Side-chain replacements in a nanobody against a DUF3297 family protein

The target is a DUF3297 family protein from Rhizobacter sp.: MNEAKQAPDMPDRLSVDPRSPHHDAAVFEHEIGIRLNGKERFDVEEYCISEGWVKVPAGRALDRKGQPLTIKLKGKVEAFYR

The starting binder is a nanobody (VHH): QVQLQESGGGLVQAGGSLRLSCAASGRTYSIKENGWFRQAPGKEREFVAAISSNGGSTNYADSVKGRFTISRDNAKNTVYLQMNSLKPEDTAVYYCAAKGYFRPRGEFDYWGQGTQVTVSS

Predicted complex (target, then binder):
Amino acid sequence: MNEAKQAPDMPDRLSVDPRSPHHDAAVFEHEIGIRLNGKERFDVEEYCISEGWVKVPAGRALDRKGQPLTIKLKGKVEAFYR
Amino acid sequence: QVQLQESGGGLVQAGGSLRLSCAASGRTYSIKENGWFRQAPGKEREFVAAISSNGGSTNYADSVKGRFTISRDNAKNTVYLQMNSLKPEDTAVYYCAAKGYFRPRGEFDYWGQGTQVTVSS
């Protein structure tokens, strides 16, 4: 049961990583779903509605800084409170 | 993408205590909630306890309230289940579980292999 607070406006961009400037703990007090091109995805780590992408894991690959790699999937992004 | 490994199970007398540990590795920043579940022979897996990744919210099955405590140590990426006042009915394989940020309530994505807890009378 969530209750304490009215949900904020859904942000245009949101990341699950607490180190990201796009992480928003108040939004995450609510349960959120993400669709890409009408299909719900459960592996999203960041999205941007206006730019039309989600970032998802890219398996075991690491980026040049040694961090887990993500890939952008382009498309129509919808974010919603459940 | 997240791996979970339980430890700390074993044989214990009724009235005794055990502490289970669940070490997480991989993309641990993507975990919103951790949980413990258990499954006794011939029964369905049942919820035991859950804790949010920031530690601010806990939830317990009625059958364990007051006896079990879930906790976490984020520096070690480890979740604990302290089980006190154990009863024979607590005998089960205990599973650690983790849930990502965009899942419906109650749907855990990642599971450990389980650790046996046996409580003798």

At the site, the target presents a nonpolar patch of Val16, Phe28, Ile32, Ile34, Phe42 and Val44, along with charged residues including Glu31, Glu45 and Arg82. The binder meets it mainly through two loops, CDR1 and CDR3. All structures and effects described here come from computation, not measurement.

Residues are numbered sequentially along each chain, not by an antibody scheme. Every replacement is in the binder, and each variant is compared with the parent, the best design up to that point.

1. Are tryptophans in place of Tyr29 and Phe102, with tyrosine in place of Arg103, predicted to benefit engagement of the target? Result: No, they are highly detrimental. In the parent, Tyr29 of CDR1 hydrogen-bonds to target Glu45, while in CDR3 Phe102 sits in the nonpolar patch and Arg103 rests against target Phe42. The variant yields no reliable model of the complex, so the responsible change cannot be identified.

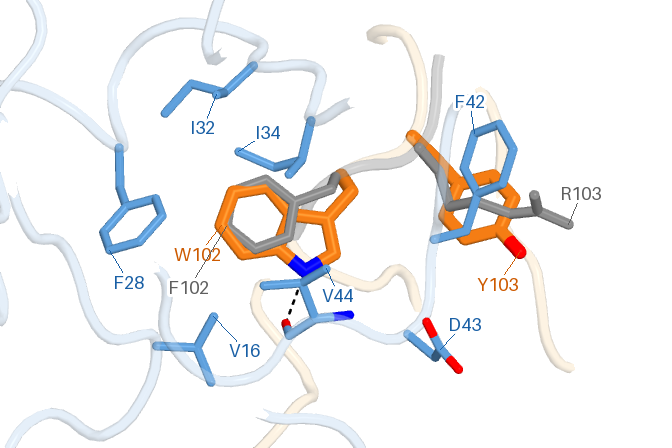
Tryptophan in place of Phe102 and tyrosine in place of Arg103 near target Phe28, Ile32 and Phe42, with old side chains gray, new ones orange and target residues blue. These views use one predicted model apiece and draw its polar contacts as dashes; the discussion ignores those that don't recur across predictions.

2. Does leucine in place of Pro104 improve predicted recognition of the target? Result: No, recognition worsens. The CDR3 proline lies against target Phe42 and Arg82, but leucine reaches only Phe42. The backbone hydrogen bond from binder Phe102 to Arg82 also disappears, suggesting that position 104 helps seat the loop beside that arginine.

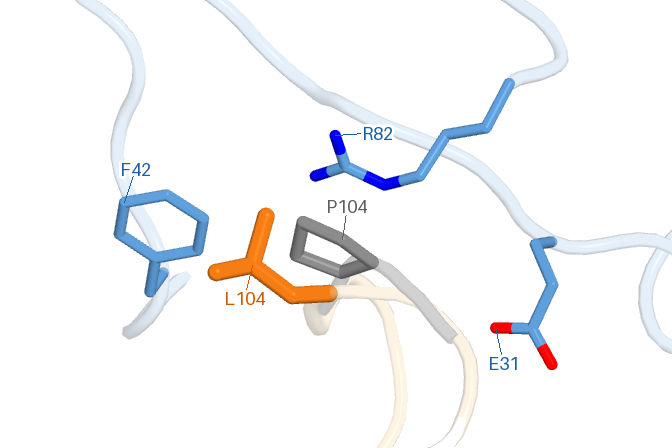
Leucine in place of Pro104, with target Phe42 and Arg82.

3. Is the variant with arginine in place of Tyr29 and alanine in place of Phe102 a predicted gain, loss or neutral change? Result: A large loss. No dependable binding arrangement emerges. Two aromatic rings leave the interface at once, and alanine is probably too small to cover the patch beneath Phe102, though neither replacement is tested alone.

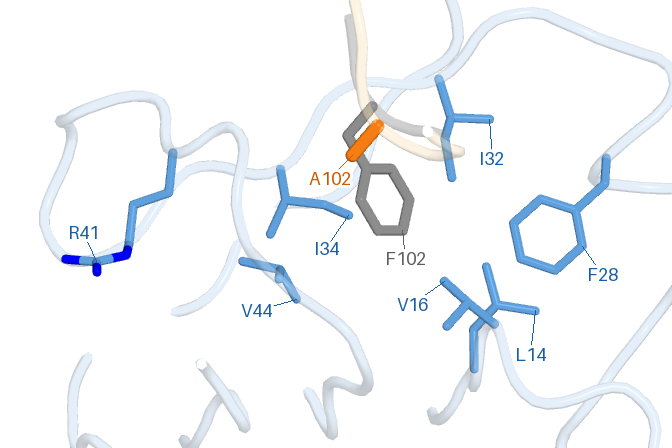
Alanine in place of Phe102, with target Val16, Phe28, Ile32 and Val44.

4. What is the expected net effect on binding of tyrosine in place of Phe102, histidine in place of Arg103 and glycine in place of Arg105? Result: A large net loss. The complex cannot be modelled with confidence. Glycine cannot make the salt bridge that Arg105 forms with target Glu31, but the other two CDR3 changes may also contribute.

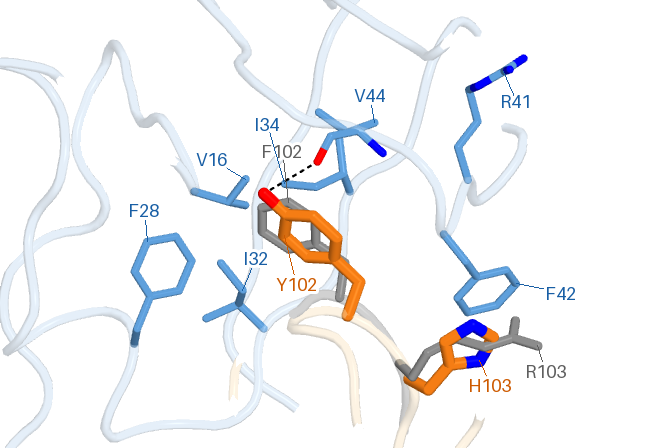
Tyrosine in place of Phe102 and histidine in place of Arg103, with target Phe28, Ile32 and Phe42.

5. Can arginines in place of Lys99 and Pro104 be regarded as beneficial for predicted engagement? Result: Yes, highly beneficial. In CDR3, Arg99 keeps the lysine's salt bridge to target Glu31. Arg104 gives up the proline's contact with target Phe42 but forms a new salt bridge to target Glu40, and it lies against target Arg82 despite their like charges. The added charge pair is a plausible source of the gain, although the two replacements are not separated. This variant becomes the parent.

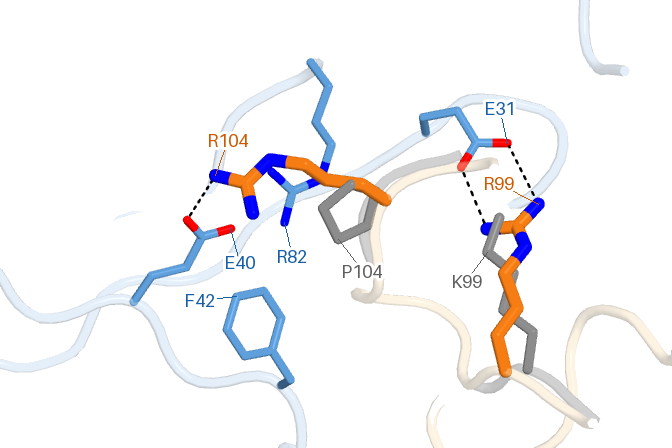
Arginines in place of Pro104 and Lys99, with target Glu31, Glu40, Phe42 and Arg82.

6. Do tyrosine in place of Arg99, leucine in place of Tyr101 and histidine in place of Arg104 improve modelled recognition? Result: No, recognition worsens sharply. Leucine still covers target Val16 and Phe28, and histidine hydrogen-bonds to target Arg82, but the salt bridges from positions 99 and 104 are gone. In CDR1, Lys32 loses the bonds it makes in this parent to target Glu31 and the His30 backbone, and Arg27 loses its bond to the target's Leu69 backbone. A backbone hydrogen bond between binder Arg105 and Glu31 evidently does not compensate.

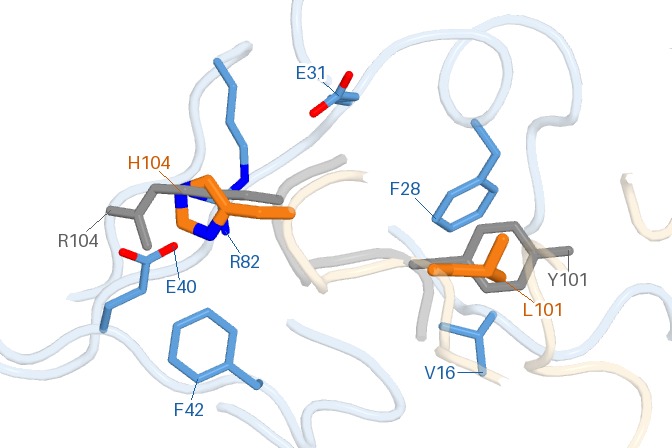
Histidine in place of Arg104 and leucine in place of Tyr101, with target Val16, Phe28, Glu40 and Arg82.

7. Do tyrosine in place of Phe102 and isoleucine in place of Arg103 amount to a gain, a loss or no change in predicted binding? Result: A large loss. Tyrosine keeps the phenylalanine's contacts and adds target Phe42, which isoleucine touches just as Arg103 does, so the contacts do not explain the outcome. A hydroxyl in nonpolar surroundings or the removal of a positive charge could be costly.

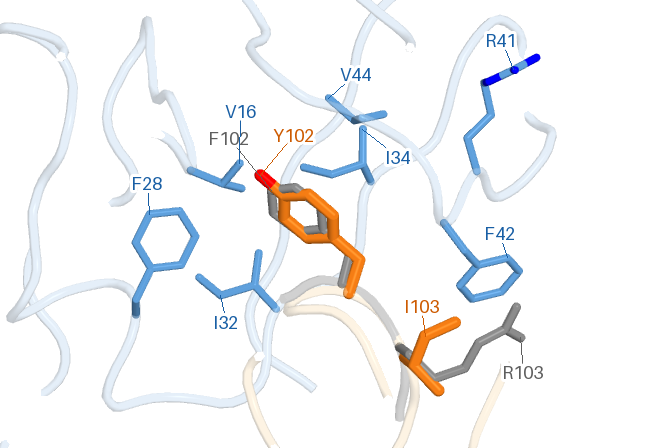
Tyrosine in place of Phe102 and isoleucine in place of Arg103, with target Ile32, Ile34, Phe42 and Val44.

8. What net effect on binding is computed for tyrosine in place of Arg99 alone? Result: A large net loss. The salt bridge to target Glu31 vanishes, and tyrosine finds no stable partner. Binder Lys32 again loses its hold on Glu31 and the His30 backbone. A positive charge at 99 thus appears to support a network spanning both loops, and its removal could account for much of the drop in variant 6.

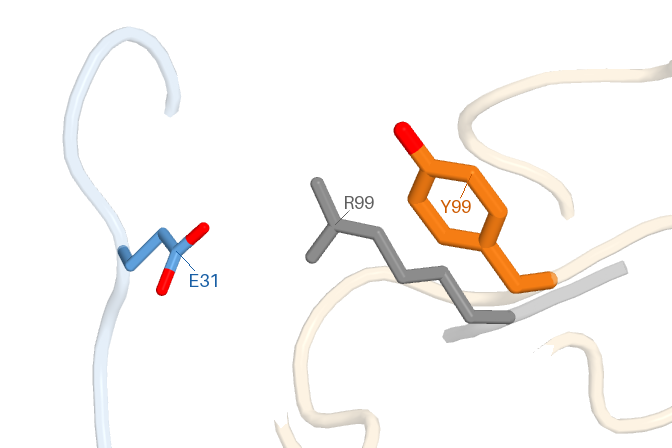
Tyrosine in place of Arg99, with target Glu31.

9. Are arginine in place of Ser57 and lysine in place of Tyr101 expected to benefit engagement? Result: No, they are detrimental. Position 57, in CDR2, makes no lasting contact with either side chain. Lys101 still lies on target Val16 and Phe28 and adds a hydrogen bond to the Val16 backbone, but binder Lys32 loses its links to target His30 and Glu31. A charged chain probably suits this nonpolar spot less well than a ring, though Arg57 cannot be cleared.

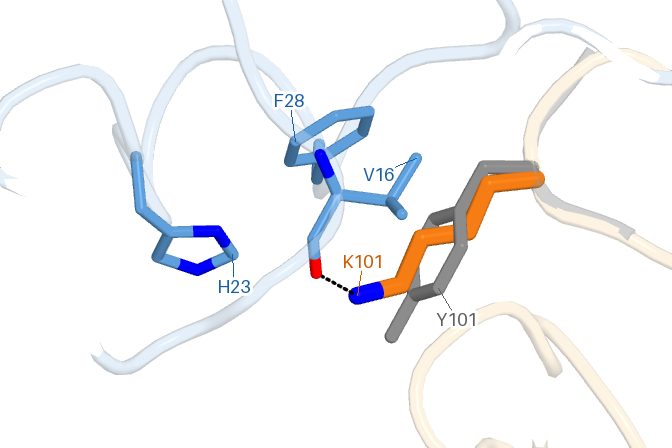
Lysine in place of Tyr101, with target Val16, His23 and Phe28.

10. Does aspartate in place of Ser57 confer better predicted recognition? Result: No, recognition is essentially unaffected. Neither serine nor aspartate holds a steady contact with the target, so the new negative charge apparently has little to act on. The parent keeps its serine.

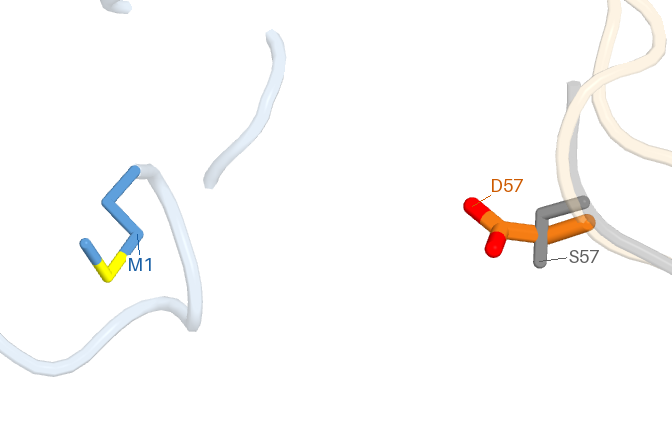
Aspartate in place of Ser57, with target Met1.

11. Is proline in place of Tyr29 a gain, a loss or neutral for modelled binding? Result: A large loss. The tyrosine lies against target Val16, Asp17 and Glu45 and hydrogen-bonds to Glu45. Proline only grazes target Val16, Asp17 and Pro18. It lacks both the reach and the hydroxyl of tyrosine, and it may also constrain the CDR1 backbone unfavorably.

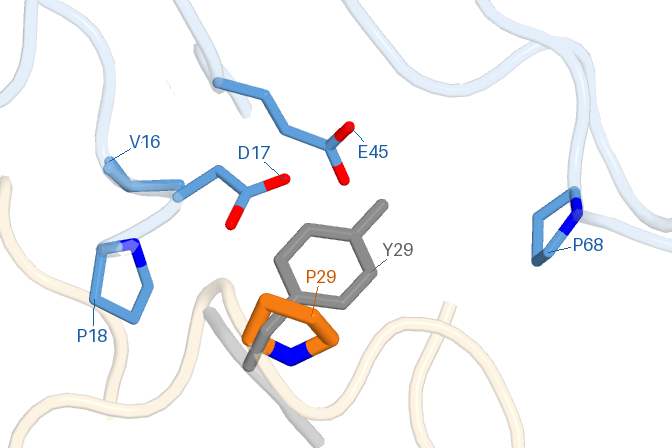
Proline in place of Tyr29, with target Val16, Asp17, Pro18 and Glu45.

12. What is the predicted net effect on binding of glycine in place of Arg105 alone? Result: A large net loss. The arginine's packing and salt bridge with target Glu31 shrink to a faint touch. Binder Phe102 and Arg104 lose contacts with target Arg82, and Lys32 loses its bond to the target's His30 backbone. New contacts form from Phe102 to target Leu14 and from Arg103 to the target's Phe42 backbone, suggesting that CDR3 shifts once this anchor is removed.

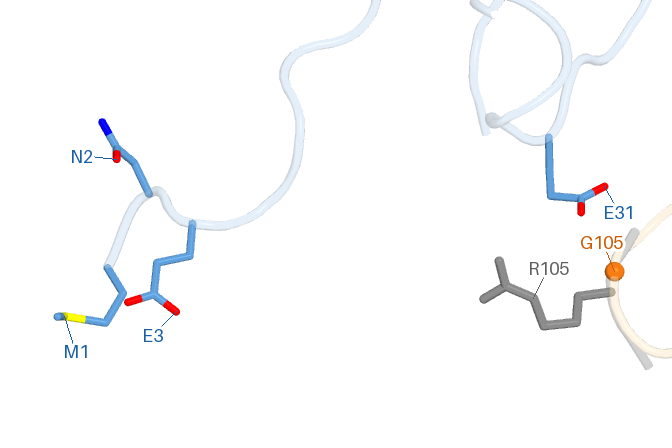
Glycine in place of Arg105, with target Glu31 and the N-terminal Met1, Asn2 and Glu3.

13. Can arginine in place of Lys32, tryptophan in place of Arg99 and glycine in place of Arg105 be considered beneficial for computed engagement? Result: No, they are highly detrimental. The variant has no trustworthy docked structure. In the parent, all three positions form salt bridges with target Glu31, and two now lose their charge. Since Gly105 is damaging by itself, this outcome says little about Arg32.

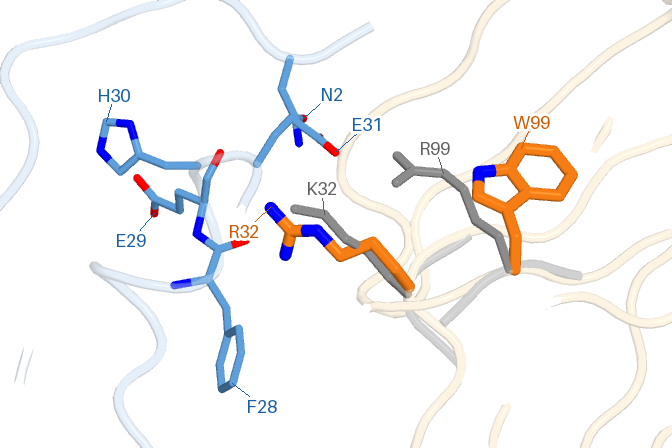
Arginine in place of Lys32 and tryptophan in place of Arg99, laid onto the parent's pose beside target Phe28, His30 and Glu31.

14. Does phenylalanine in place of Tyr101 improve expected recognition? Result: No, recognition stays about the same. Both rings rest on target Val16 and Phe28, which suggests that the ring does the work and the hydroxyl adds little. Tyrosine stays in the parent.

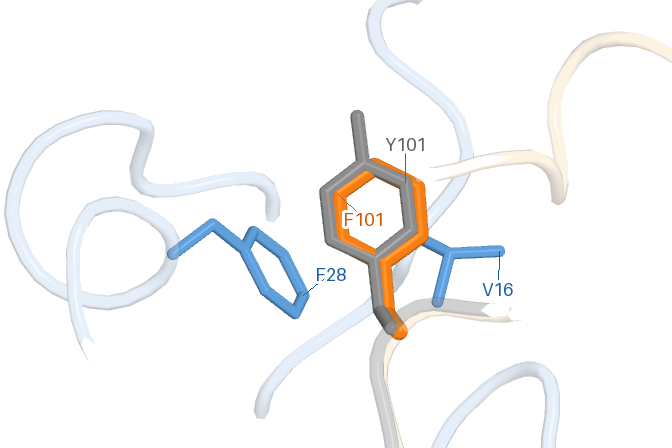
Phenylalanine in place of Tyr101, with target Val16 and Phe28.

15. Is the variant with methionine in place of Arg99 and serines in place of Arg104 and Arg105 a predicted gain, loss or neutral change? Result: A large loss. No convincing complex is obtained. These neutral side chains cannot replace CDR3's salt bridges to target Glu31 and Glu40, in keeping with the single replacements at 99 and 105.

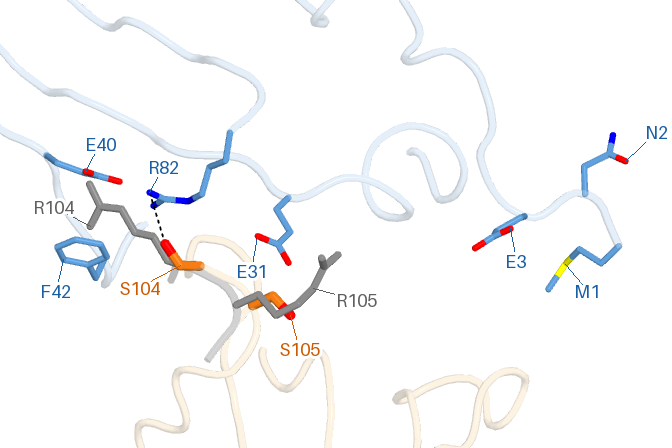
Serines in place of Arg104 and Arg105, with target Glu31, Glu40, Phe42 and Arg82.

16. What is the modelled net effect on binding of threonine in place of Ser30? Result: A net gain. The CDR1 serine only brushes target Val16 and Glu45, whereas threonine settles against both. Its extra methyl group probably fills a small gap while the hydroxyl is retained. This variant becomes the parent.

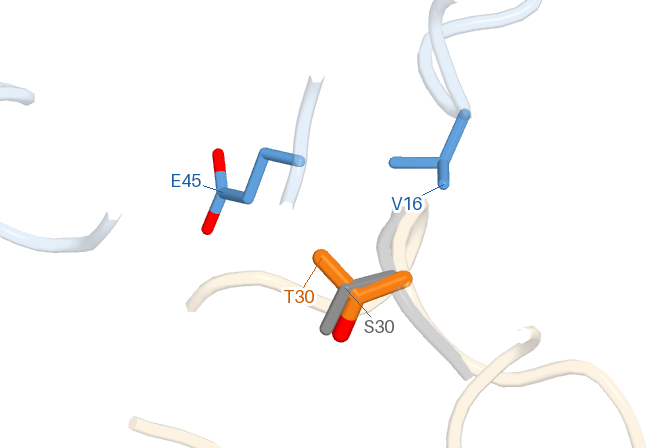
Threonine in place of Ser30, with target Val16 and Glu45.

17. Are arginine in place of Lys32 and tryptophans in place of Tyr101 and Phe102 predicted to benefit engagement? Result: Yes, they are beneficial. Arg32 keeps the hydrogen bonds to the target's Phe28 and His30 backbone and the salt bridge to Glu31, and now also packs against Glu31. Trp101 covers target Val16 and Phe28 as before. Trp102 leaves Phe28 but adds target Gly33, Phe42 and Tyr47, plus a hydrogen bond to the Val44 backbone. The larger ring with its NH donor seems to suit the patch, though credit belongs to the three changes together. All are carried into the new parent.

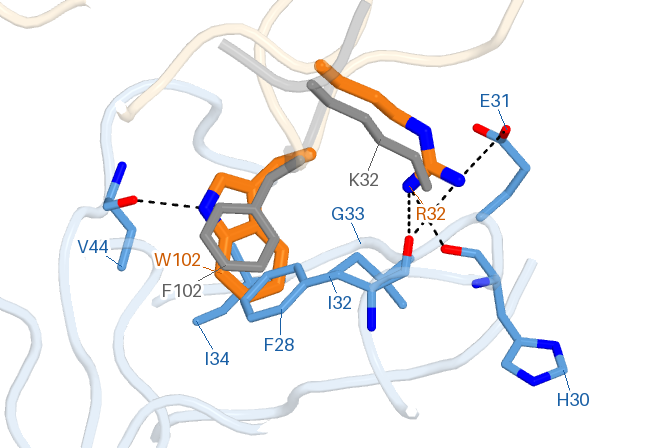
Tryptophan in place of Phe102 and arginine in place of Lys32, with target Phe28, Glu31, Ile32, Gly33 and Val44.

18. Do asparagine in place of Arg27 and phenylalanines in place of Arg32 and Asp109 improve predicted recognition? Result: No, recognition worsens greatly. The binder's placement becomes uncertain. In the parent, Arg27 pairs with target Glu45 and lies against target Pro57 and Pro68, Arg32 pairs with target Glu31, and Asp109 of CDR3 scarcely reaches target Phe42. Removing both CDR1 salt bridges is a likely cause, but no replacement is isolated.

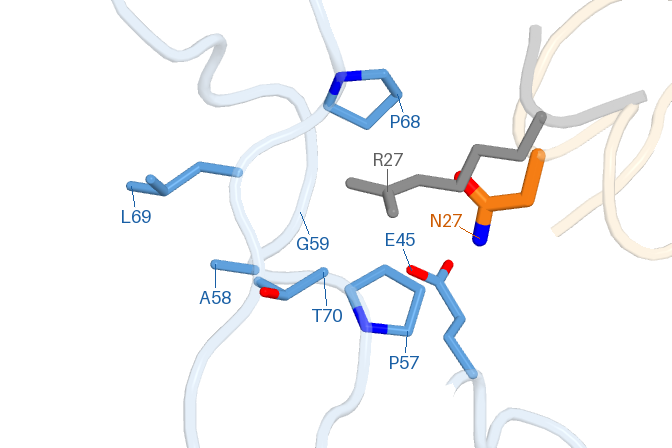
Asparagine in place of Arg27, with target Glu45, Pro57, Pro68 and Leu69.

The best design overall is variant 17, which carries Thr30, Arg32, Arg99, Trp101, Trp102 and Arg104. Its interface is confidently modelled, and it is predicted to bind far better than the starting nanobody.

Its sequence is: QVQLQESGGGLVQAGGSLRLSCAASGRTYTIRENGWFRQAPGKEREFVAAISSNGGSTNYADSVKGRFTISRDNAKNTVYLQMNSLKPEDTAVYYCAARGWWRRRGEFDYWGQGTQVTVSS

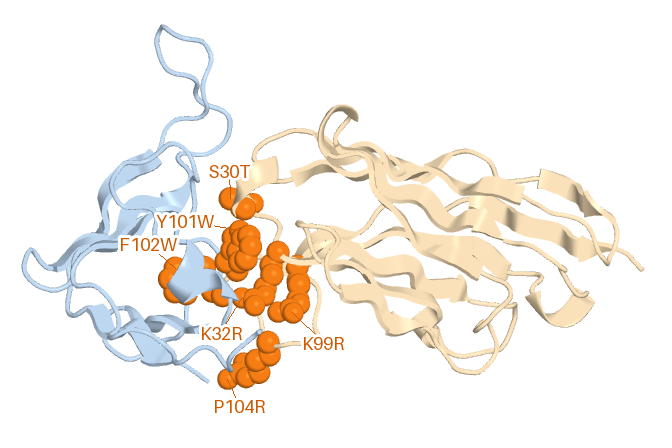
The whole final complex, with the target pale blue, the binder pale orange and side chains that differ from the start as orange spheres.

What does this target want from a binder? The predictions favor aromatic rings on its nonpolar patch, flanked by positive side chains that meet its glutamates. Target Glu31 is the hub, paired with arginines at binder positions 32, 99 and 105, and single replacements support keeping the last two. Arg104 adds a salt bridge to target Glu40, and Arg27 supplies one to target Glu45.

Position 102 carries the broadest nonpolar contact, with tryptophan in the best design and phenylalanine before it. At 101, tyrosine and phenylalanine fare alike, and tryptophan is accepted in combination. In CDR1, the predictions favor tyrosine at 29 and threonine at 30, both against target Glu45. Position 57 appears to offer little.

They argue against neutral residues at 99 or 105, proline at 29 and leucine at 104. Variants with lysine at 101, alanine or tyrosine at 102, or any substitute for Arg103 also fare worse, but each includes other changes, so those warnings are less certain.